The target was a VOC family protein from Weeksellaceae: MITDIIAKLPMRQKGLTLNFYKKLGFTVFGNEFDNYLMLQRDNLQLHFFEFKNLVPDENYGQIYIRTTSIEDLFNTFIENKVAIHPNGHLAEKIWGQKEFSILDPDSNLITFGETLN

The starting antibody Fv, with heavy (HC) and light (LC) chains each numbered sequentially: VH: EVQLQESGPSLVKPSQTLSLTCSVTGDSVSTGFWSWIRKFPGNKLEYMGYIDYRGGTFYHPSLKSRISITRDTSKNQYYLQLNSVTTEDTATYYCASDMEIVWGAGTTVTVSS VL: DIVLTQSPATLSVTPGDSVSLSCRASQSVEVALHWYQQKSHESPRLLIKYAKVRDSGIPSRFSGSGSGTDFTLSINSVETEDFGMYFCQQVFTPLRTFGGGTKLEIK

Folding the sequences together gives this model.
Amino acid sequence: MITDIIAKLPMRQKGLTLNFYKKLGFTVFGNEFDNYLMLQRDNLQLHFFEFKNLVPDENYGQIYIRTTSIEDLFNTFIENKVAIHPNGHLAEKIWGQKEFSILDPDSNLITFGETLN
Amino acid sequence: EVQLQESGPSLVKPSQTLSLTCSVTGDSVSTGFWSWIRKFPGNKLEYMGYIDYRGGTFYHPSLKSRISITRDTSKNQYYLQLNSVTTEDTATYYCASDMEIVWGAGTTVTVSS
Amino acid sequence: DIVLTQSPATLSVTPGDSVSLSCRASQSVEVALHWYQQKSHESPRLLIKYAKVRDSGIPSRFSGSGSGTDFTLSINSVETEDFGMYFCQQVFTPLRTFGGGTKLEIK
Repeated sequence: MITDIIAKLPMRQKGLTLNFYKKLGFTVFGNEFDNYLMLQRDNLQLHFFEFKNLVPDENYGQIYIRTTSIEDLFNTFIENKVAIHPNGHLAEKIWGQKEFSILDPDSNLITFGETLN
Repeated sequence: EVQLQESGPSLVKPSQTLSLTCSVTGDSVSTGFWSWIRKFPGNKLEYMGYIDYRGGTFYHPSLKSRISITRDTSKNQYYLQLNSVTTEDTATYYCASDMEIVWGAGTTVTVSS
Repeated sequence: DIVLTQSPATLSVTPGDSVSLSCRASQSVEVALHWYQQKSHESPRLLIKYAKVRDSGIPSRFSGSGSGTDFTLSINSVETEDFGMYFCQQVFTPLRTFGGGTKLEIK
């Protein structure tokens, strides 16, 4: 029985990544490692590995996060000064999701979605 | 805090190329979305286009044949080139961060013989 | 192109008055609309992002409302520093567009 799947995304500077994801409501958990960052929010984990020489325009790191209250999440992020992807504003999509996207400091693309019912 | 500053000539002759530089501090042009916007006499604003963190561009359809937006990540700058200018290109030109929704101070360019 | 129509073109008021500025889009832009203030010889200043959210440092007398095609910027108890131009911008499409502006001036 598989119990979890956890995304591992690249980061150039651990401190910048931590500060960014704290604005999204993530917190550090467990023991810290020099070149690795483990974050949690709700029942989800997100991990980061150090990649100091990452070129952002070559980064295709992406995750999709489902939520049950996307409008509240969007407004909270904007109030907390989280920049929204300029072509990823909150909108209903033809594939049946309401979505918005953000870019983290290393240009990882984080998309949030809620199923339209 | 992101700050943007335009630089370049204030006077350009018709048929020449208008070239402007945006110098960015407080953020990297290697991330995010970076745009050019102009304000005509009479207060009309026009979004000219952007360059994104992947070097991808979008251009206003009416400018597409003569506009180029490029960047130099080592200098943390991005550029506007507008070819074959006419007096109708006289405007104040702004660079802006579309991620942070912040504008530069603006530079006025007059196209005149 | 999505056309944004701002009204009125000019609004003359006395400090202390409350006012509403209109921005109407030719098609729905959902919530992807920003409001700016621009004073003479200054760059545009972001007031309201995504129709309703005040930018950091913007006084609470500014508020935004609307979605879809009809948007309103409200200023409760106008102060002397509020006089100037106000623009709306849609960011729903890659071709961002602006309204023609409303001039707020002293009566």

All structures and binding effects here were computed, so they are informed guesses rather than measurements.

The first trial, LC Tyr50Ile in CDR-L2, was predicted to be severely damaging. The tyrosine had rested against Phe74, Ile78, Ile84 and His89 of the target, and with isoleucine no reliable complex emerged. A branched side chain may have fitted this largely hydrophobic patch less well than a flat ring.

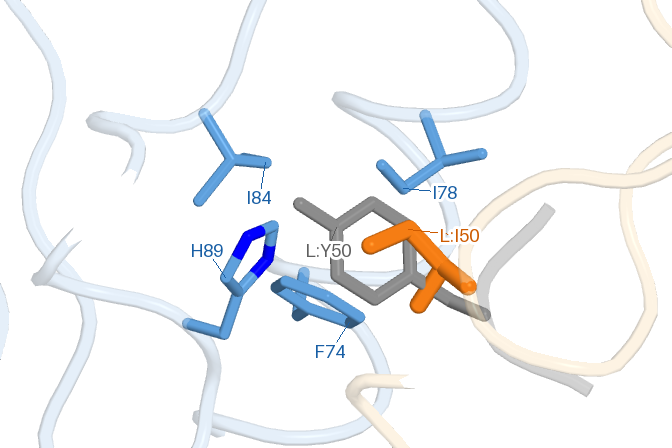
LC Tyr50Ile beside target Phe74, Ile78, Ile84 and His89, with the old side chain gray, the new one orange and the target's residues blue. In every panel, a dashed line is a polar contact in that particular model; some don't hold up in repeat predictions, and the text doesn't count them.

HC Tyr50Ser, in CDR-H2, was predicted to be damaging. Tyrosine had made a hydrogen bond to target Asn87, whereas serine held no lasting contact. Both carry a hydroxyl, but serine's probably could not reach far enough.

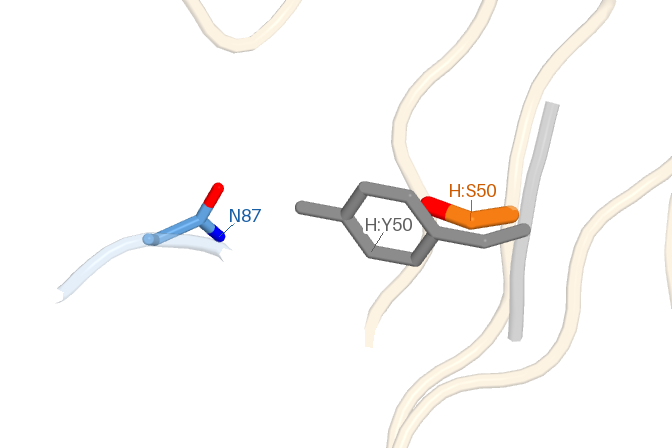
HC Tyr50Ser with target Asn87.

The prediction for HC Ser30Arg, in CDR-H1, was that it would be tolerated. Serine had only grazed target Pro56, and arginine merely brushed Pro56 and Ser107, as expected at the edge of an interface. HC Arg54 lost its hydrogen bond to the backbone of target Asp57 at no evident net cost. With nothing gained, the mutation was not kept.

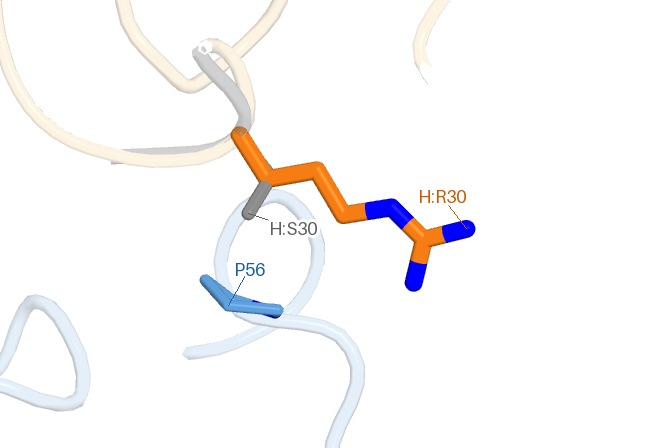
HC Ser30Arg with target Pro56.

LC Glu30Leu, in CDR-L1, came out as highly damaging in the prediction. Glutamate had leaned on target Ala91, and the leucine variant could not be placed with confidence. The site may prefer a polar side chain, though that contact alone does not explain so large a loss.

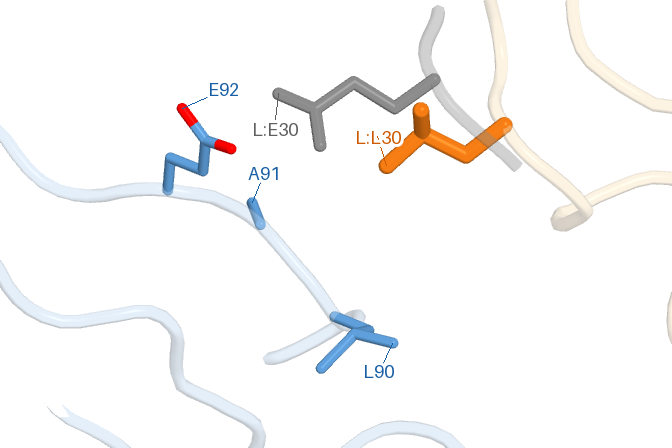
LC Glu30Leu with target Leu90, Ala91 and Glu92.

Together, HC Phe33Thr and LC Ser56Ile were predicted to be very damaging. The phenylalanine in CDR-H1 had lain against target His85 and Pro86, and the serine in CDR-L2 had hydrogen-bonded to target Lys81. No dependable binding mode remained. Aromatic rings stack well on proline, so losing this one was a plausible cause, but the mutations could not be separated.

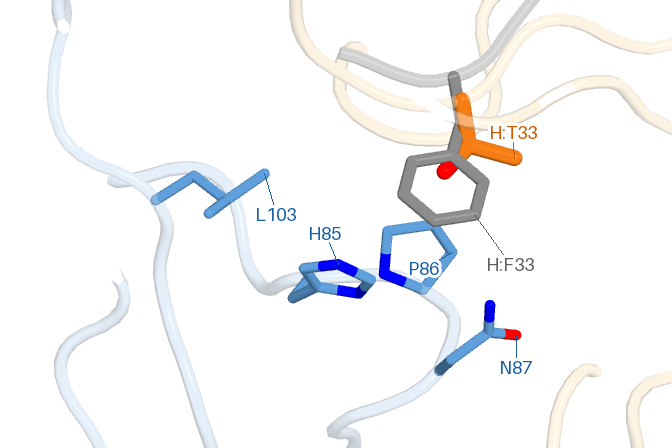
HC Phe33Thr with target His85, Pro86, Asn87 and Leu103.

The next trial paired HC Phe33Ala with LC Val31Trp and was predicted to be severely damaging. It removed the same ring and put a much bulkier residue where the CDR-L1 valine had met target Phe74. The model found no convincing complex, and either a cavity or crowding could have been responsible.

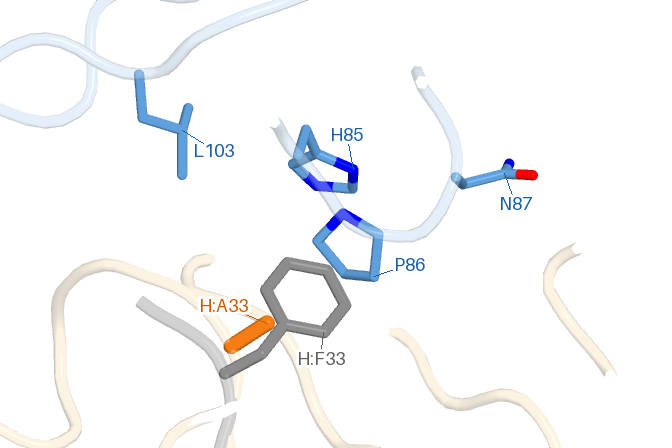
HC Phe33Ala with target His85, Pro86, Asn87 and Leu103.

LC Ser56Ala was predicted to be tolerated. The hydrogen bond to target Lys81 gave way to a faint touch, suggesting that it had contributed little. This also shifted suspicion toward HC Phe33Thr in the earlier pair, although isoleucine might behave differently from alanine. The working design stayed as it was.

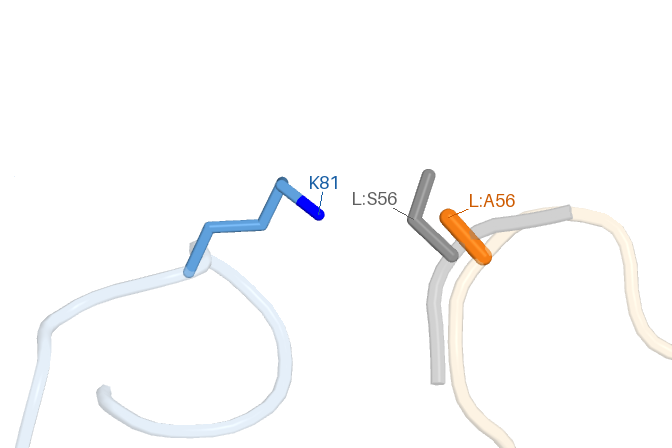
LC Ser56Ala with target Lys81.

Combining LC Tyr50Ala with LC Phe92His was predicted to be advantageous, and both entered the working design. Alanine kept only target Phe74 from the tyrosine's partners, while the light touch of CDR-L3 position 92 moved from target His89 to Ala91. LC Val31 gained packing against target Leu90, and LC Glu30 came near the similarly charged target Glu92.

Neither mutation could be credited alone. Still, the tyrosine was evidently dispensable in this setting, so the trouble with isoleucine may have been its shape. A small residue perhaps let the light chain settle differently.

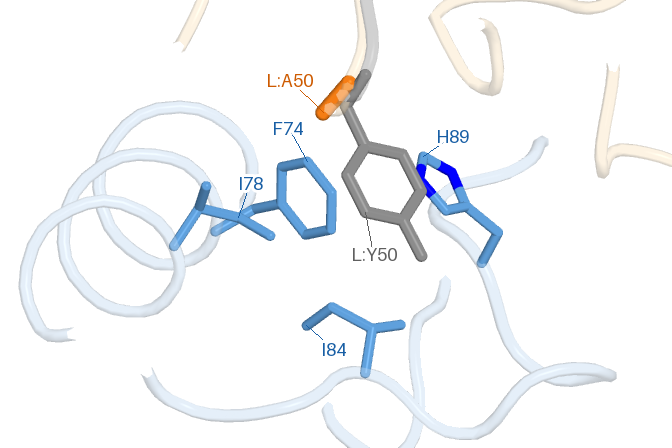
LC Tyr50Ala with target Phe74, Ile78, Ile84 and His89.

HC Arg54Gly, in CDR-H2, was predicted to be strongly damaging. Arginine had hydrogen-bonded to the target backbone at Asp57 and Asn59, and had both bonded to and packed against Tyr60. Glycine only skimmed Asp57. Arginine's long arm ends in several hydrogen-bond donors, which probably suited the backbone carbonyls here.

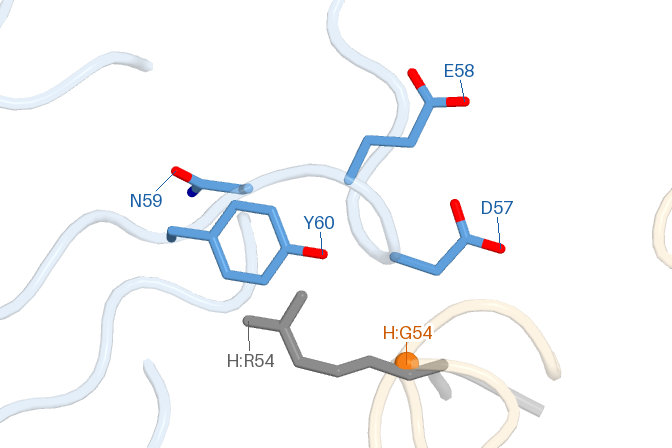
HC Arg54Gly with target Asp57, Glu58, Asn59 and Tyr60.

The model rated HC Tyr50Phe with LC Val91Ile as very damaging. Phenylalanine lacked the hydroxyl for bonding to target Asn87, and isoleucine added bulk where the CDR-L3 valine had sat against target His89. Both changes were chemically modest, yet the complex became uncertain, and neither could be singled out.

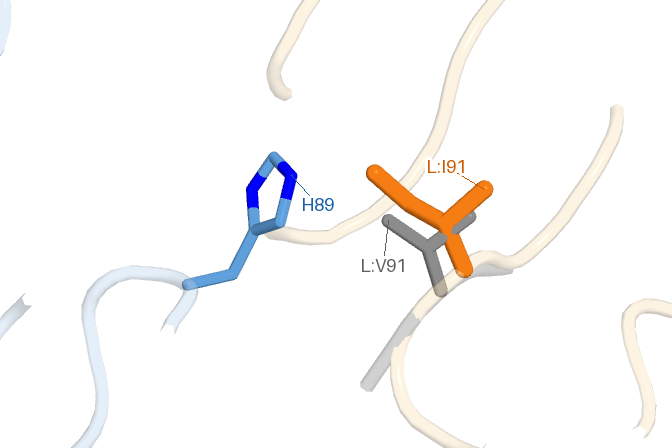
LC Val91Ile with target His89.

For HC Tyr50Asp, the predicted effect was damaging. Aspartate lost the bond to target Asn87 and made no consistent contact, while HC Arg54 let go of the target's Asp57 backbone. As with serine, a short polar side chain seemed unable to span the gap.

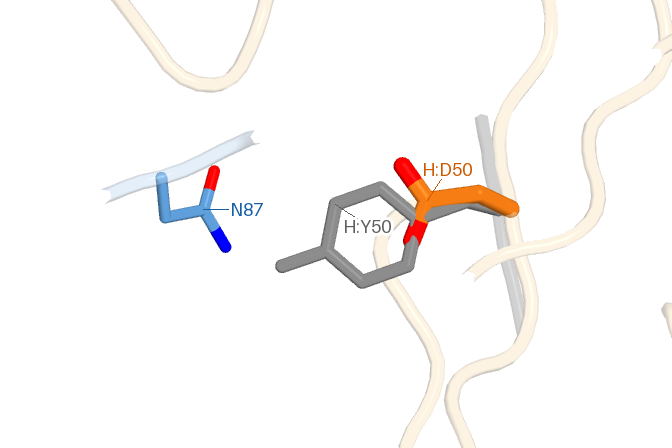
HC Tyr50Asp with target Asn87.

LC Ala32Ser and LC Arg96Trp were jointly predicted to be highly damaging. The CDR-L1 alanine had nestled against target His89. The CDR-L3 arginine had packed on target Pro86 and hydrogen-bonded to its backbone and to Asn87. No trustworthy arrangement survived. Tryptophan could hardly have reproduced those bonds, though the serine may have contributed too.

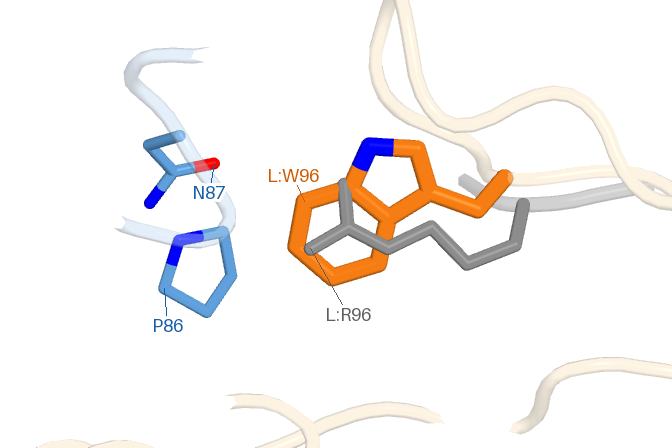
LC Arg96Trp with target Pro86 and Asn87.

A trial of HC Arg54Leu was predicted to be severely damaging. Leucine's side chain offered no hydrogen bonds to target Asp57, Asn59 or Tyr60, and the variant had no reliable placement. Hydrophobic bulk was apparently no substitute for arginine.

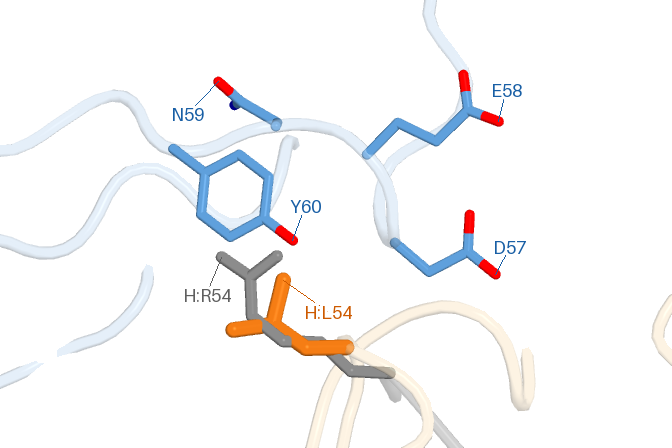
HC Arg54Leu with target Asp57, Glu58, Asn59 and Tyr60.

HC Asp98Asn, made alongside LC Val91Ile, was also predicted to be very damaging. The CDR-H3 aspartate had packed against target Pro86 and the valine against target His89, but no credible complex formed after the changes. LC Val91Ile had now appeared in two such pairs, hinting at a tight fit there, although losing the aspartate's charge could also have mattered.

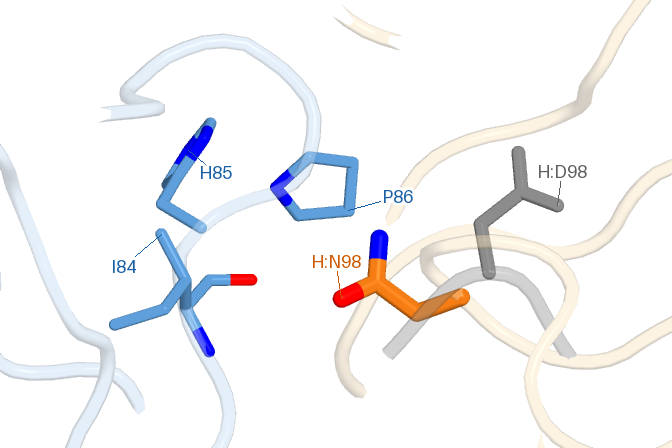
HC Asp98Asn, laid onto the earlier design's pose, with target Ile84, His85 and Pro86.

Pairing HC Arg54Met with LC Ser56Gly gave a strongly damaging prediction. Methionine still lay against target Asp57 and Tyr60 but made none of arginine's hydrogen bonds, and glycine lost hold of target Lys81. Since LC Ser56Ala had been tolerated, the arginine was the likelier loss, suggesting that length without polar bonding was insufficient.

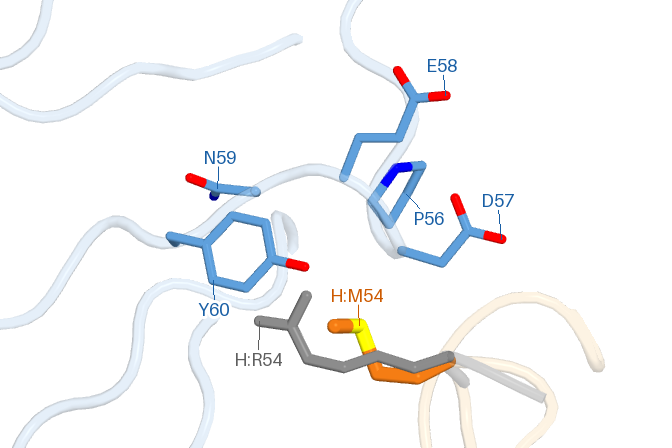
HC Arg54Met with target Pro56, Asp57, Glu58, Asn59 and Tyr60.

HC Tyr53Asp, in CDR-H2, was predicted to be damaging. The ring had covered target Leu103 and Ser107, whereas aspartate only brushed these and Asp57. Neighboring HC Arg54 traded its bond to target Tyr60 for one to the Pro56 backbone. A small acid was probably a poor match for both the greasy leucine and the nearby target aspartate.

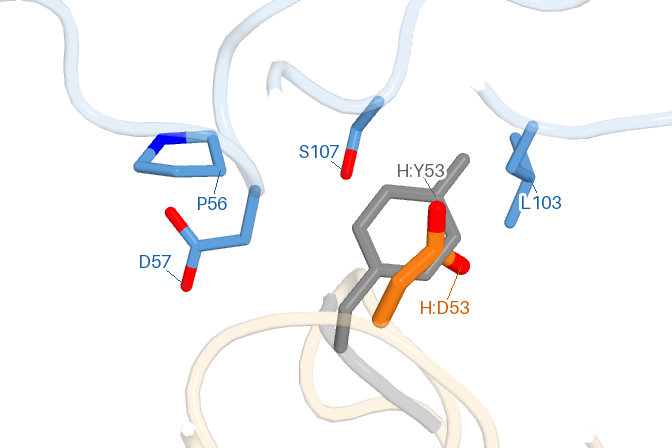
HC Tyr53Asp with target Pro56, Asp57, Leu103 and Ser107.

According to the prediction, HC Asp98Glu was advantageous, and it joined the working design. Glutamate kept the negative charge and, like aspartate, packed against target Pro86. LC Val31 picked up packing with target Phe74, while LC Arg96 stopped packing on Pro86. These small shifts did not clearly explain the gain.

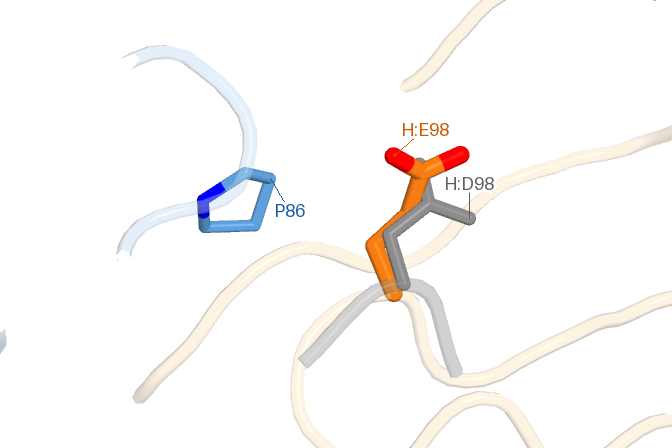
HC Asp98Glu with target Pro86.

LC Val53His, in CDR-L2, was predicted to be advantageous and was carried forward. Valine had packed against Ile78 and Glu79 on a target helix. Histidine kept that packing, extended it to Asn75, and hydrogen-bonded to Asn75 and Glu79. Its polar ring probably suited a surface mixing hydrophobic and polar groups. LC Glu30 also no longer sat unfavorably close to the charge of target Glu92.

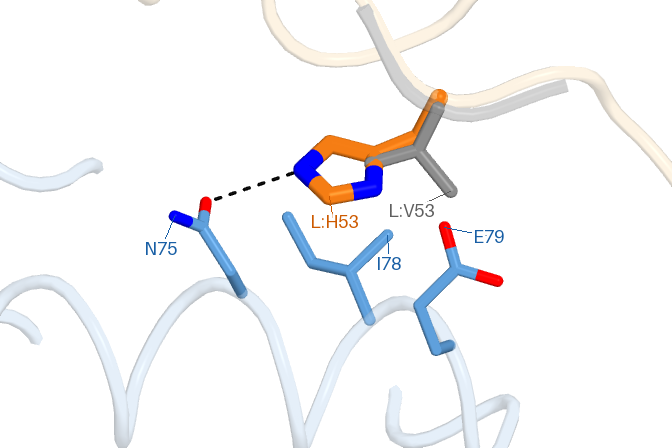
LC Val53His with target Asn75, Ile78 and Glu79.

The best design overall carried HC Asp98Glu and LC Tyr50Ala, Val53His and Phe92His. It was predicted to be far better than the start, with a confidently modelled interface.

Its sequence was: VH: EVQLQESGPSLVKPSQTLSLTCSVTGDSVSTGFWSWIRKFPGNKLEYMGYIDYRGGTFYHPSLKSRISITRDTSKNQYYLQLNSVTTEDTATYYCASEMEIVWGAGTTVTVSS VL: DIVLTQSPATLSVTPGDSVSLSCRASQSVEVALHWYQQKSHESPRLLIKAAKHRDSGIPSRFSGSGSGTDFTLSINSVETEDFGMYFCQQVHTPLRTFGGGTKLEIK

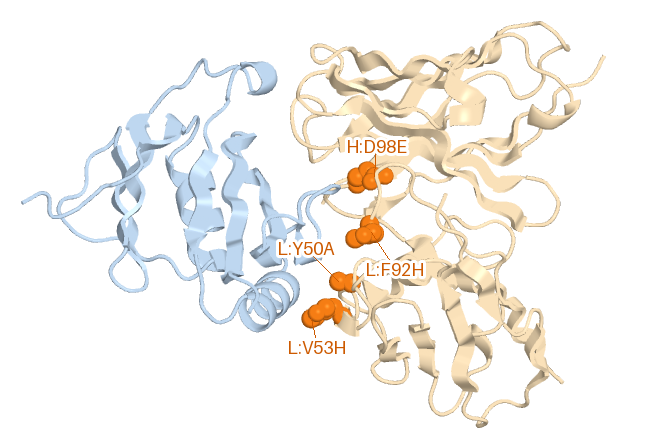
The final complex, with the target pale blue, the binder pale orange and side chains that differ from the start as orange spheres.

The predictions favored a binder that gripped two target loops. Around target Asp57 to Tyr60, that meant arginine at HC 54 for hydrogen bonding, with tyrosine at HC 53 covering Leu103 and Ser107. Around target His85 to Asn87, it meant the reach of tyrosine at HC 50 and glutamate over aspartate at HC 98. Phenylalanine at HC 33 and arginine at LC 96 also looked worth keeping, though they were changed only in pairs.

Elsewhere, the predictions favored histidine at LC 53 against the target helix, glutamate at LC 30, and alanine at LC 50 together with histidine at LC 92. HC 30 and LC 56 each accepted a substitution without benefit. They argued against shortening the HC tyrosines at 50 and 53, replacing HC Arg54 with a nonpolar residue, placing isoleucine at LC 50 or leucine at LC 30 and, less certainly, adding bulk at LC 31 or 91.